The target was a phytocyanin domain-containing protein from Solanaceae.

Target sequence: MAGCATNLMYLFLILGLAAPTLATEYMVGGSVGWSLDANLQLWLNGKTFKVGDVLVFNYDPKLCNLVQVDITGYSTCLPTNILYIDDSGKTTITLSKAGVFYYISSLSNTCLDGLKITITVL

Starting antibody Fv, with heavy (HC) and light (LC) chains each numbered sequentially: VH: EVQLVQSGAEVKKPGASVKVSCKASGYTFTKYAMHWVRQAPGQGLEWIGYILLYIDYRTYRRKFQGRVTMTADTSTSTVYMELSSLRSEDTAVYYCARRSSPKRLTSPFSYWGQGTLVTVSS VL: DVQVTQSPSSLSASVGDRVTITCRSSQSLEPGAGKDALSWYLHKPGKAPQLLIYEASNRASGVPDRFSGSGSGTDFTLTISSLQPEDFATYYCQQGTITPYTFGQGTKVEIK

A model of the two together, with the target as the first chain:
Amino acid sequence: MAGCATNLMYLFLILGLAAPTLATEYMVGGSVGWSLDANLQLWLNGKTFKVGDVLVFNYDPKLCNLVQVDITGYSTCLPTNILYIDDSGKTTITLSKAGVFYYISSLSNTCLDGLKITITVL
Amino acid sequence: EVQLVQSGAEVKKPGASVKVSCKASGYTFTKYAMHWVRQAPGQGLEWIGYILLYIDYRTYRRKFQGRVTMTADTSTSTVYMELSSLRSEDTAVYYCARRSSPKRLTSPFSYWGQGTLVTVSS
Amino acid sequence: DVQVTQSPSSLSASVGDRVTITCRSSQSLEPGAGKDALSWYLHKPGKAPQLLIYEASNRASGVPDRFSGSGSGTDFTLTISSLQPEDFATYYCQQGTITPYTFGQGTKVEIK
């Protein structure tokens, strides 16, 4: 069977329906997750994020959290302008807009120890 | 049902301090930031700052830095705003306000206390 | 600091009039992966402010259809399509994107 996804796309075009936009769901840090044990720079290599994609942060909420900050908060690890915060252990972020976005963990020294990431969305 | 009930009106002399309380009910108290906003007679609304207990974080507008302190008592679900070194221009109605979301700190102020009039006069 | 400036500072209108209030921000209010954090409030003396519009264009629960918001980035508008007796009040825009959060100076809508 040549490509089930190809047949589905073809079916939408024949019926005059708009093809659904396929979002990519990324597990930040891969199987290790959002953790100081993750090599987040290696995880980022080769990834291109676009509007509609989803980031999933999985973590132990006793050890870290997920905080969206501006560039100053990212650089200094002092979250003076918090945009989003979650301590649930699983944070799902839909990338709704092109731009550059900054995420840190604000618990203990985790941000200073490297638990932070920059996401560029096209 | 979310409710914010503030302490009663206060009359103070210049140089004194005032401590206004805001008792919260109907939600998980520690998960939401509590904001304070004031309105002086004939003036518009002015944001003072907020406290977010979950991460032990406080931020204040620069003009109040050094004169305002926000604290909380989780056992009574009450936030306090203390303003020191009072001047006549601190005469205002003081409101506590909560955002609609515990996670998005850009969400609107959906819930307001009834207001507390603080009058500073000699 | 982000400044938000309303226009006009006051206006006189009659019941049934269409009223338009503008709000201009000194910086874009489009937060990271979110929507513009621009809200509109109605405020009457002796009462708490009441949320009307959030995220520039979304009507808060229980707010009548005559209230609408529009705009993005730096330029925003509140429209009351047919003014009612209970709508005579002061209206504030408020940015919630960048601390310190700031309100416009207010627009007083008075009966003509």

Every structure and outcome here reflects a computed view of the interface, not a laboratory measurement.

## Variant 1: HC 55, LC 99

With HC Ile55Thr and LC Thr99His, predicted affinity fell sharply. In CDR-H2, Ile55 had rested against target Ile85, while the backbone of Thr99 in CDR-L3 had hydrogen-bonded to target Asn81. The variant could not be placed reliably, leaving the cause unresolved, and the starting design remained the parent sequence.

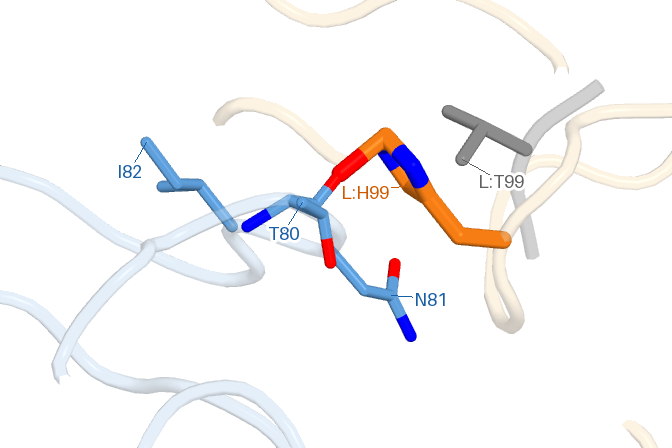
LC Thr99His beside target Thr80, Asn81 and Ile82, with the old side chain gray, the new one orange and target residues blue. Dashes in these pictures mark polar contacts in a single prediction; a bond that most other predictions lack is treated as absent in the text.

## Variant 2: LC 97

LC Thr97Tyr in CDR-L3 left predicted affinity about level and was not kept. Threonine had only grazed target Asn81 and Leu83. Tyrosine made a backbone hydrogen bond to the former and lay against the latter, without evident benefit.

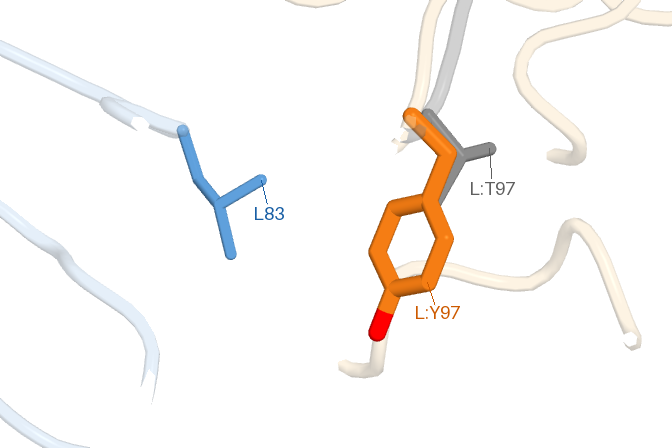
LC Thr97Tyr beside target Leu83.

## Variant 3: HC 54 and 102, LC 101

Together, HC Tyr54Met, HC Pro102Glu and LC Tyr101Phe were predicted to diminish binding greatly and were dropped. HC Tyr54 had packed against target Ile85 and Asp87, whereas HC Pro102 and LC Tyr101 had scarcely reached the target. No dependable pose emerged to show which mutation mattered.

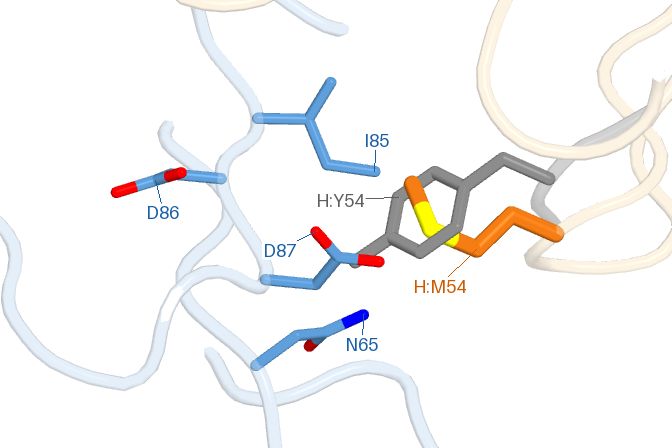
HC Tyr54Met near target Asn65, Ile85, Asp86 and Asp87.

## Variant 4: HC 54

Predicted affinity rose with HC Tyr54Arg. This CDR-H2 position exchanged packing against target Ile85 and Asp87 for a salt bridge to that aspartate, suggesting that a positive charge suited the acidic patch better than a ring. The variant became the parent sequence.

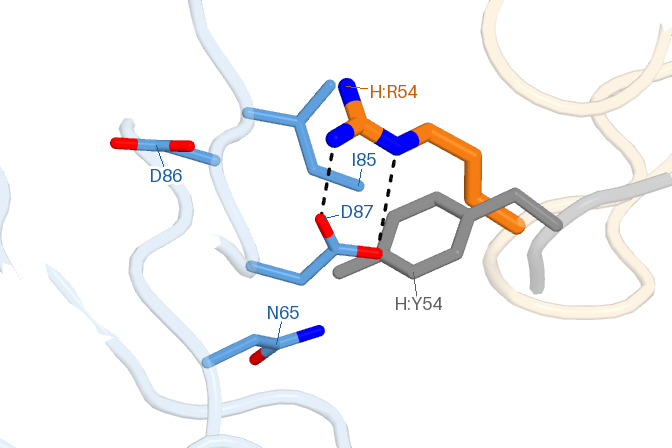
HC Tyr54Arg near target Asn65, Ile85, Asp86 and Asp87.

## Variant 5: HC 50, LC 34 and 101

HC Tyr50Val, LC Gly34Tyr and LC Tyr101Val lowered predicted affinity and were set aside. The new CDR-L1 tyrosine reached target Tyr84, and contacts formed elsewhere, but neither valine maintained the old rings' light touch on target Ile82. Those rings may have supported the loops, though no mutation was tested alone.

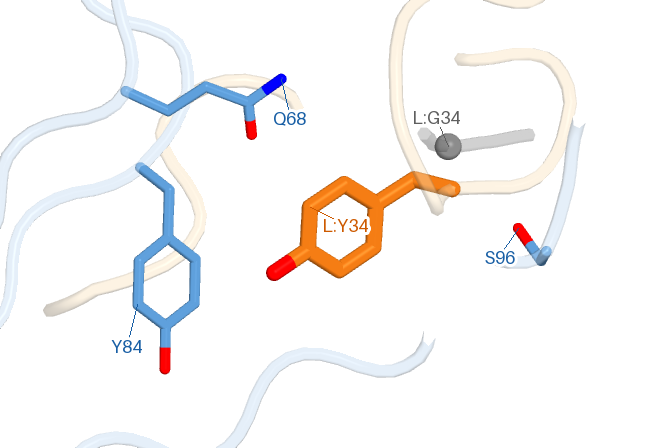
LC Gly34Tyr with target Gln68, Tyr84 and Ser96.

## Variant 6: HC 103

HC Lys103Trp in CDR-H3 was predicted to diminish binding severely, so the parent sequence stood. Tryptophan preserved the backbone hydrogen bond with target Ile85 but lost the packing on it and the salt bridge to target Asp86. The missing charge was a likely cause.

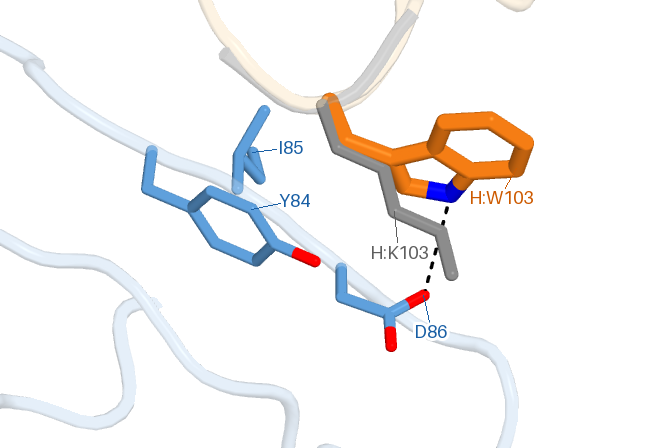
HC Lys103Trp beside target Tyr84, Ile85 and Asp86.

## Variant 7: LC 97

LC Thr97Tyr, now alongside HC Arg54, left predicted affinity essentially unchanged and was not adopted. The backbone bond to target Asn81 was already present. The ring added packing against target Leu83, while LC Ala33 lost contact with target Phe101.

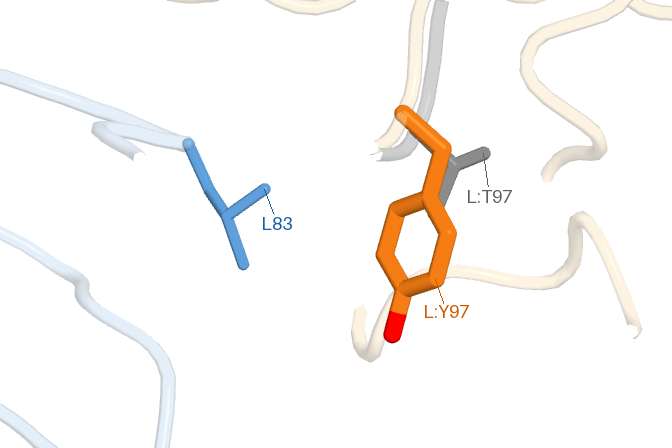
LC Thr97Tyr next to target Leu83.

## Variant 8: HC 104, LC 34

The pair HC Arg104Tyr and LC Gly34Asn was predicted to boost binding and entered the parent sequence. HC 104, in CDR-H3, leaned on target Tyr84 before and after. LC Asn34 hydrogen-bonded to target Ser96, which glycine had only brushed, while LC Ala33 lost its contacts with target Ser96 and Phe101. The new bond may have helped, but the mutations' effects could not be separated.

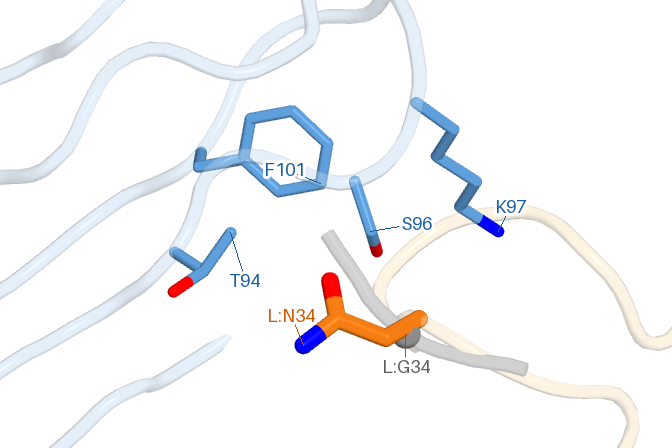
LC Gly34Asn among target Thr94, Ser96, Lys97 and Phe101.

## Variant 9: HC 102 and 104

Predicted affinity fell with HC Pro102Thr and HC Tyr104His, and neither was retained. Threonine still skimmed target Ile85 and histidine still met target Tyr84, but HC Thr106 came away from target Leu83. Removing proline might have loosened CDR-H3; the contacts themselves explained little.

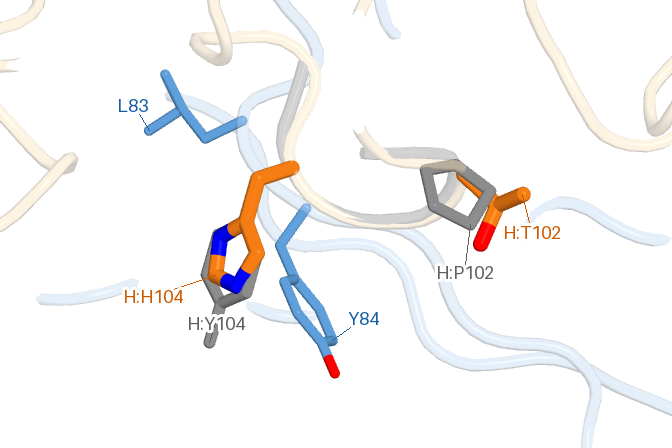
HC Tyr104His and HC Pro102Thr with target Leu83 and Tyr84.

## Variant 10: HC 104, LC 32 and 97

With HC Tyr104Arg, LC Gly32Glu and LC Thr97Tyr, predicted affinity rose, giving a new parent sequence. The restored arginine stayed against target Tyr84, LC 32 gave up a backbone bond to target Gln68, and LC Tyr97 covered target Leu83 as HC Thr106 left it. Elsewhere, LC Ala33 engaged target Ser96 and HC Tyr57 settled against target Pro79. Because LC Thr97Tyr alone had been neutral, the gain may have depended on the combination.

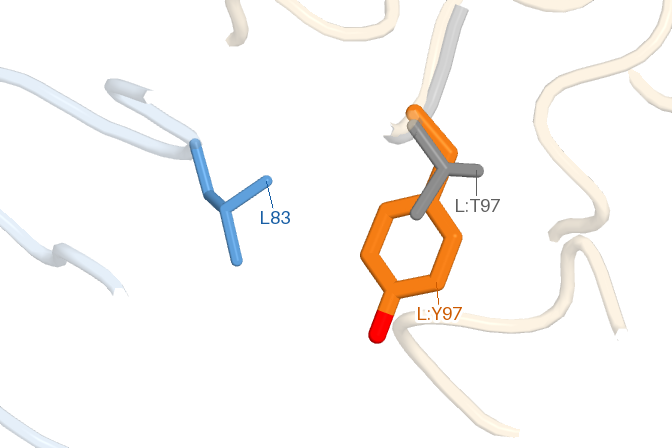
LC Thr97Tyr alongside target Leu83.

## Variant 11: LC 97

LC Tyr97Asn was predicted to diminish binding and was discarded. The backbone bond to target Asn81 survived, but the ring's packing on target Leu83 disappeared, as did that of LC Ala33 on target Ser96. New HC contacts did not compensate, suggesting that tyrosine was useful in this background.

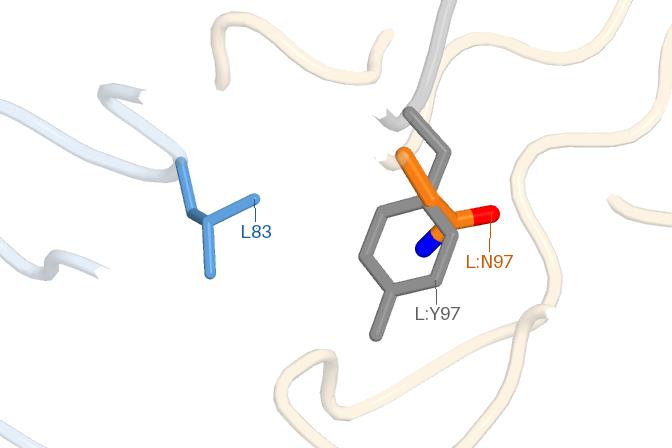
LC Tyr97Asn beside target Leu83.

## Variant 12: HC 54, 103 and 104

Combining HC Arg54Asn, HC Lys103Asn and HC Arg104Phe made predicted affinity fall steeply, and the parent sequence stayed. HC Asn103 held the backbone bond with target Ile85, and HC Phe104 still lay against target Tyr84. The salt bridges to target Asp86 and Asp87 were gone, however, which plausibly contributed.

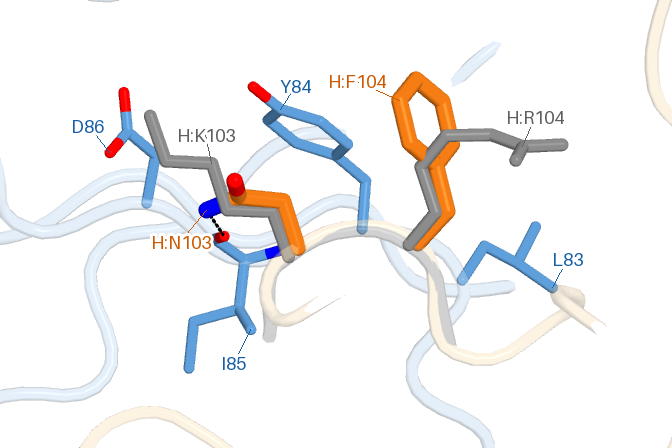
HC Lys103Asn and HC Arg104Phe along target Leu83, Tyr84, Ile85 and Asp86.

## Variant 13: LC 32

LC Glu32Tyr in CDR-L1 reduced predicted affinity and was not carried forward. Glutamate had hovered by target Ser96 and Lys97, whereas tyrosine packed against target Leu83. LC Glu30 gained a salt bridge to target Lys97, but LC Ala33 released target Ser96 and LC Tyr97 lost its bond to target Asn81. Accommodating the ring apparently disturbed its neighbors.

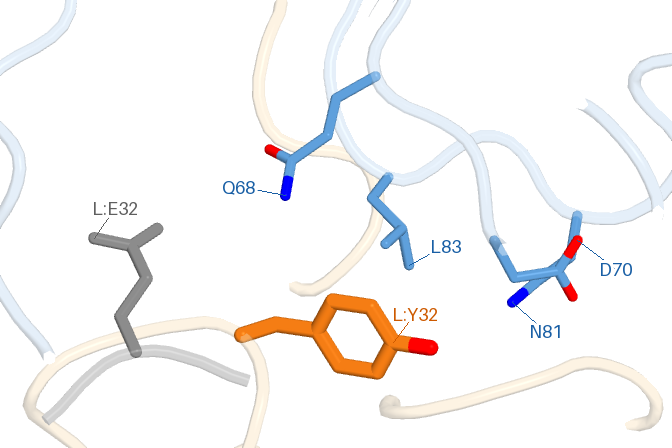
LC Glu32Tyr near target Gln68, Asp70, Asn81 and Leu83, with the old binder overlaid on the new pose.

## Variant 14: HC 54 and 105

HC Arg54Glu with HC Leu105Ile was predicted to diminish binding greatly and was rejected. Arginine had paired with target Asp87, while leucine had packed against target Ile82 and shared a backbone bond with target Leu83. Without a reliable pose, charge repulsion and crowding by the β-branched isoleucine remained conjectures.

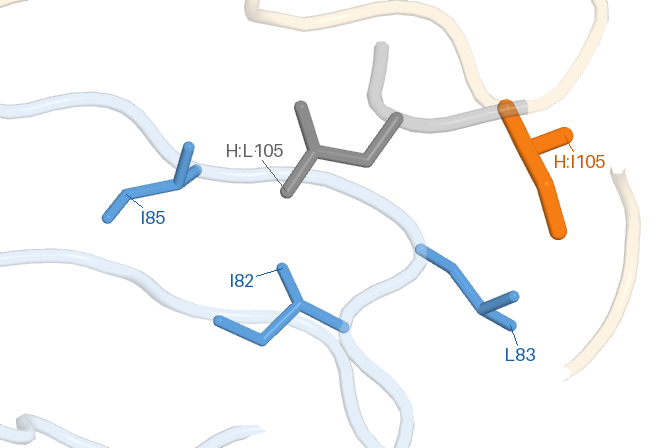
HC Leu105Ile near target Ile82, Leu83 and Ile85, with the variant overlaid on the earlier design's pose.

## Variant 15: HC 103, LC 31

Predicted affinity fell heavily with HC Lys103Leu and LC Pro31Trp, so neither was kept. Leucine preserved lysine's packing and backbone bond but could not form the salt bridge to target Asp86. LC 31 remained peripheral, near target Lys97. The result fitted a need for charge at HC 103, although losing the proline may also have mattered.

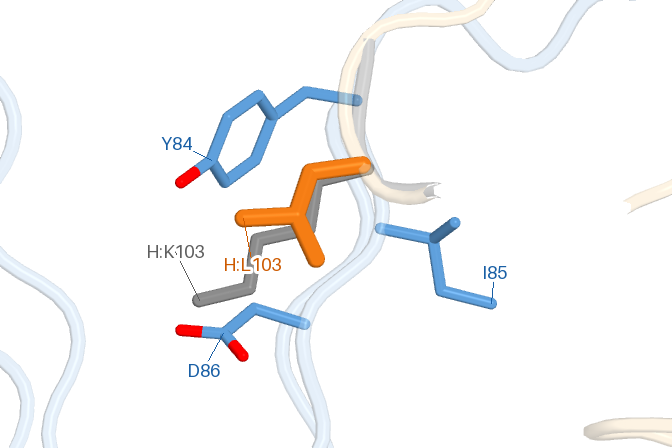
HC Lys103Leu beside target Tyr84, Ile85 and Asp86.

## Variant 16: HC 57, LC 97

HC Tyr57Arg and LC Tyr97Leu brought a large fall in predicted affinity and were dropped. In CDR-H2, arginine still bonded to the backbone of target Pro79, but its packing shifted to target Thr80. LC Leu97 kept the bond to target Asn81 without covering target Leu83. Since the hydrogen bonds persisted, lost aromatic packing at either site was a plausible cause.

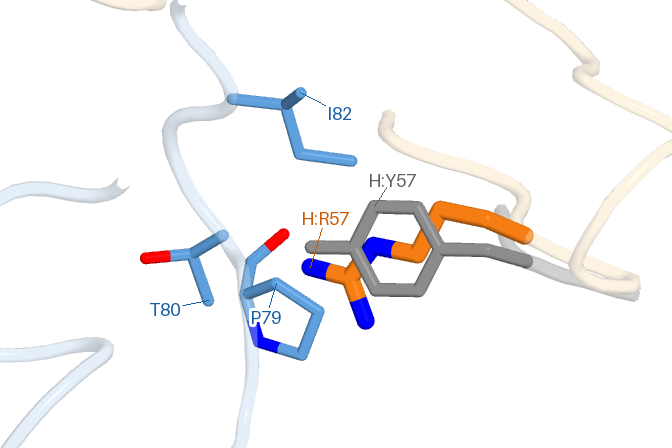
HC Tyr57Arg near target Pro79, Thr80 and Ile82.

## Variant 17: HC 54 and 103, LC 33

HC Arg54Leu, HC Lys103Asn and LC Ala33Val were predicted to diminish binding, leaving the parent sequence in place. The salt bridges to target Asp86 and Asp87 vanished, and LC 33 moved from target Ser96 to Lys97. HC Leu54 packed against target Ile85 and Asp87, perhaps explaining why the fall was milder than in variant 12.

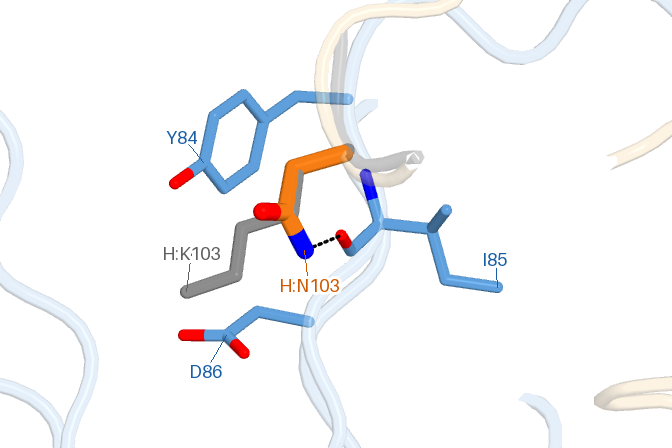
HC Lys103Asn beside target Tyr84, Ile85 and Asp86.

## The resulting design

Variant 10 was the best overall, with predicted affinity far above the start. It differed from the starting design by HC Tyr54Arg, LC Gly32Glu, LC Gly34Asn and LC Thr97Tyr, and its interface was modelled with confidence.

Final sequence: VH: EVQLVQSGAEVKKPGASVKVSCKASGYTFTKYAMHWVRQAPGQGLEWIGYILLRIDYRTYRRKFQGRVTMTADTSTSTVYMELSSLRSEDTAVYYCARRSSPKRLTSPFSYWGQGTLVTVSS VL: DVQVTQSPSSLSASVGDRVTITCRSSQSLEPEANKDALSWYLHKPGKAPQLLIYEASNRASGVPDRFSGSGSGTDFTLTISSLQPEDFATYYCQQGYITPYTFGQGTKVEIK

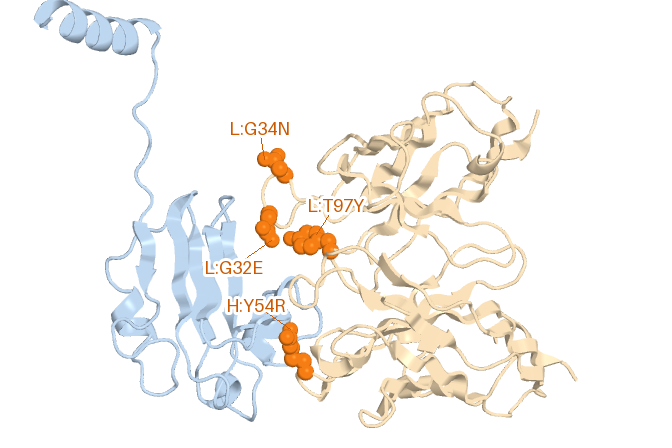
The final complex, with the target pale blue, the binder pale orange and side chains that differ from the start as orange spheres.

## What the predictions favored

The predictions favored positive side chains facing the target's adjacent aspartates: HC Lys103 at Asp86 and HC Arg54 at Asp87, each supported by a single-mutation comparison. CDR-H3 paired with the neighboring target strand through backbone bonds from HC Lys103 to Ile85 and from HC Leu105 to Leu83.

Around that core, they favored nonpolar or aromatic packing: HC Ile55 on target Ile85, HC Leu105 on target Ile82, HC Tyr57 on target Pro79 and LC Tyr97 on target Leu83. Only the last was tested alone, and its value depended on background. At HC 104, both arginine and tyrosine met target Tyr84 in improved designs. Near target Ser96, the preferred CDR-L1 carried small or polar residues: LC Glu32, Ala33 and Asn34.

The predictions argued against uncharged residues at HC 103 and tyrosine at LC 32. Less certainly, because the mutations came in groups, they disfavored an acid at HC 54 and replacement of HC Pro102 or the peripheral HC Tyr50 and LC Tyr101.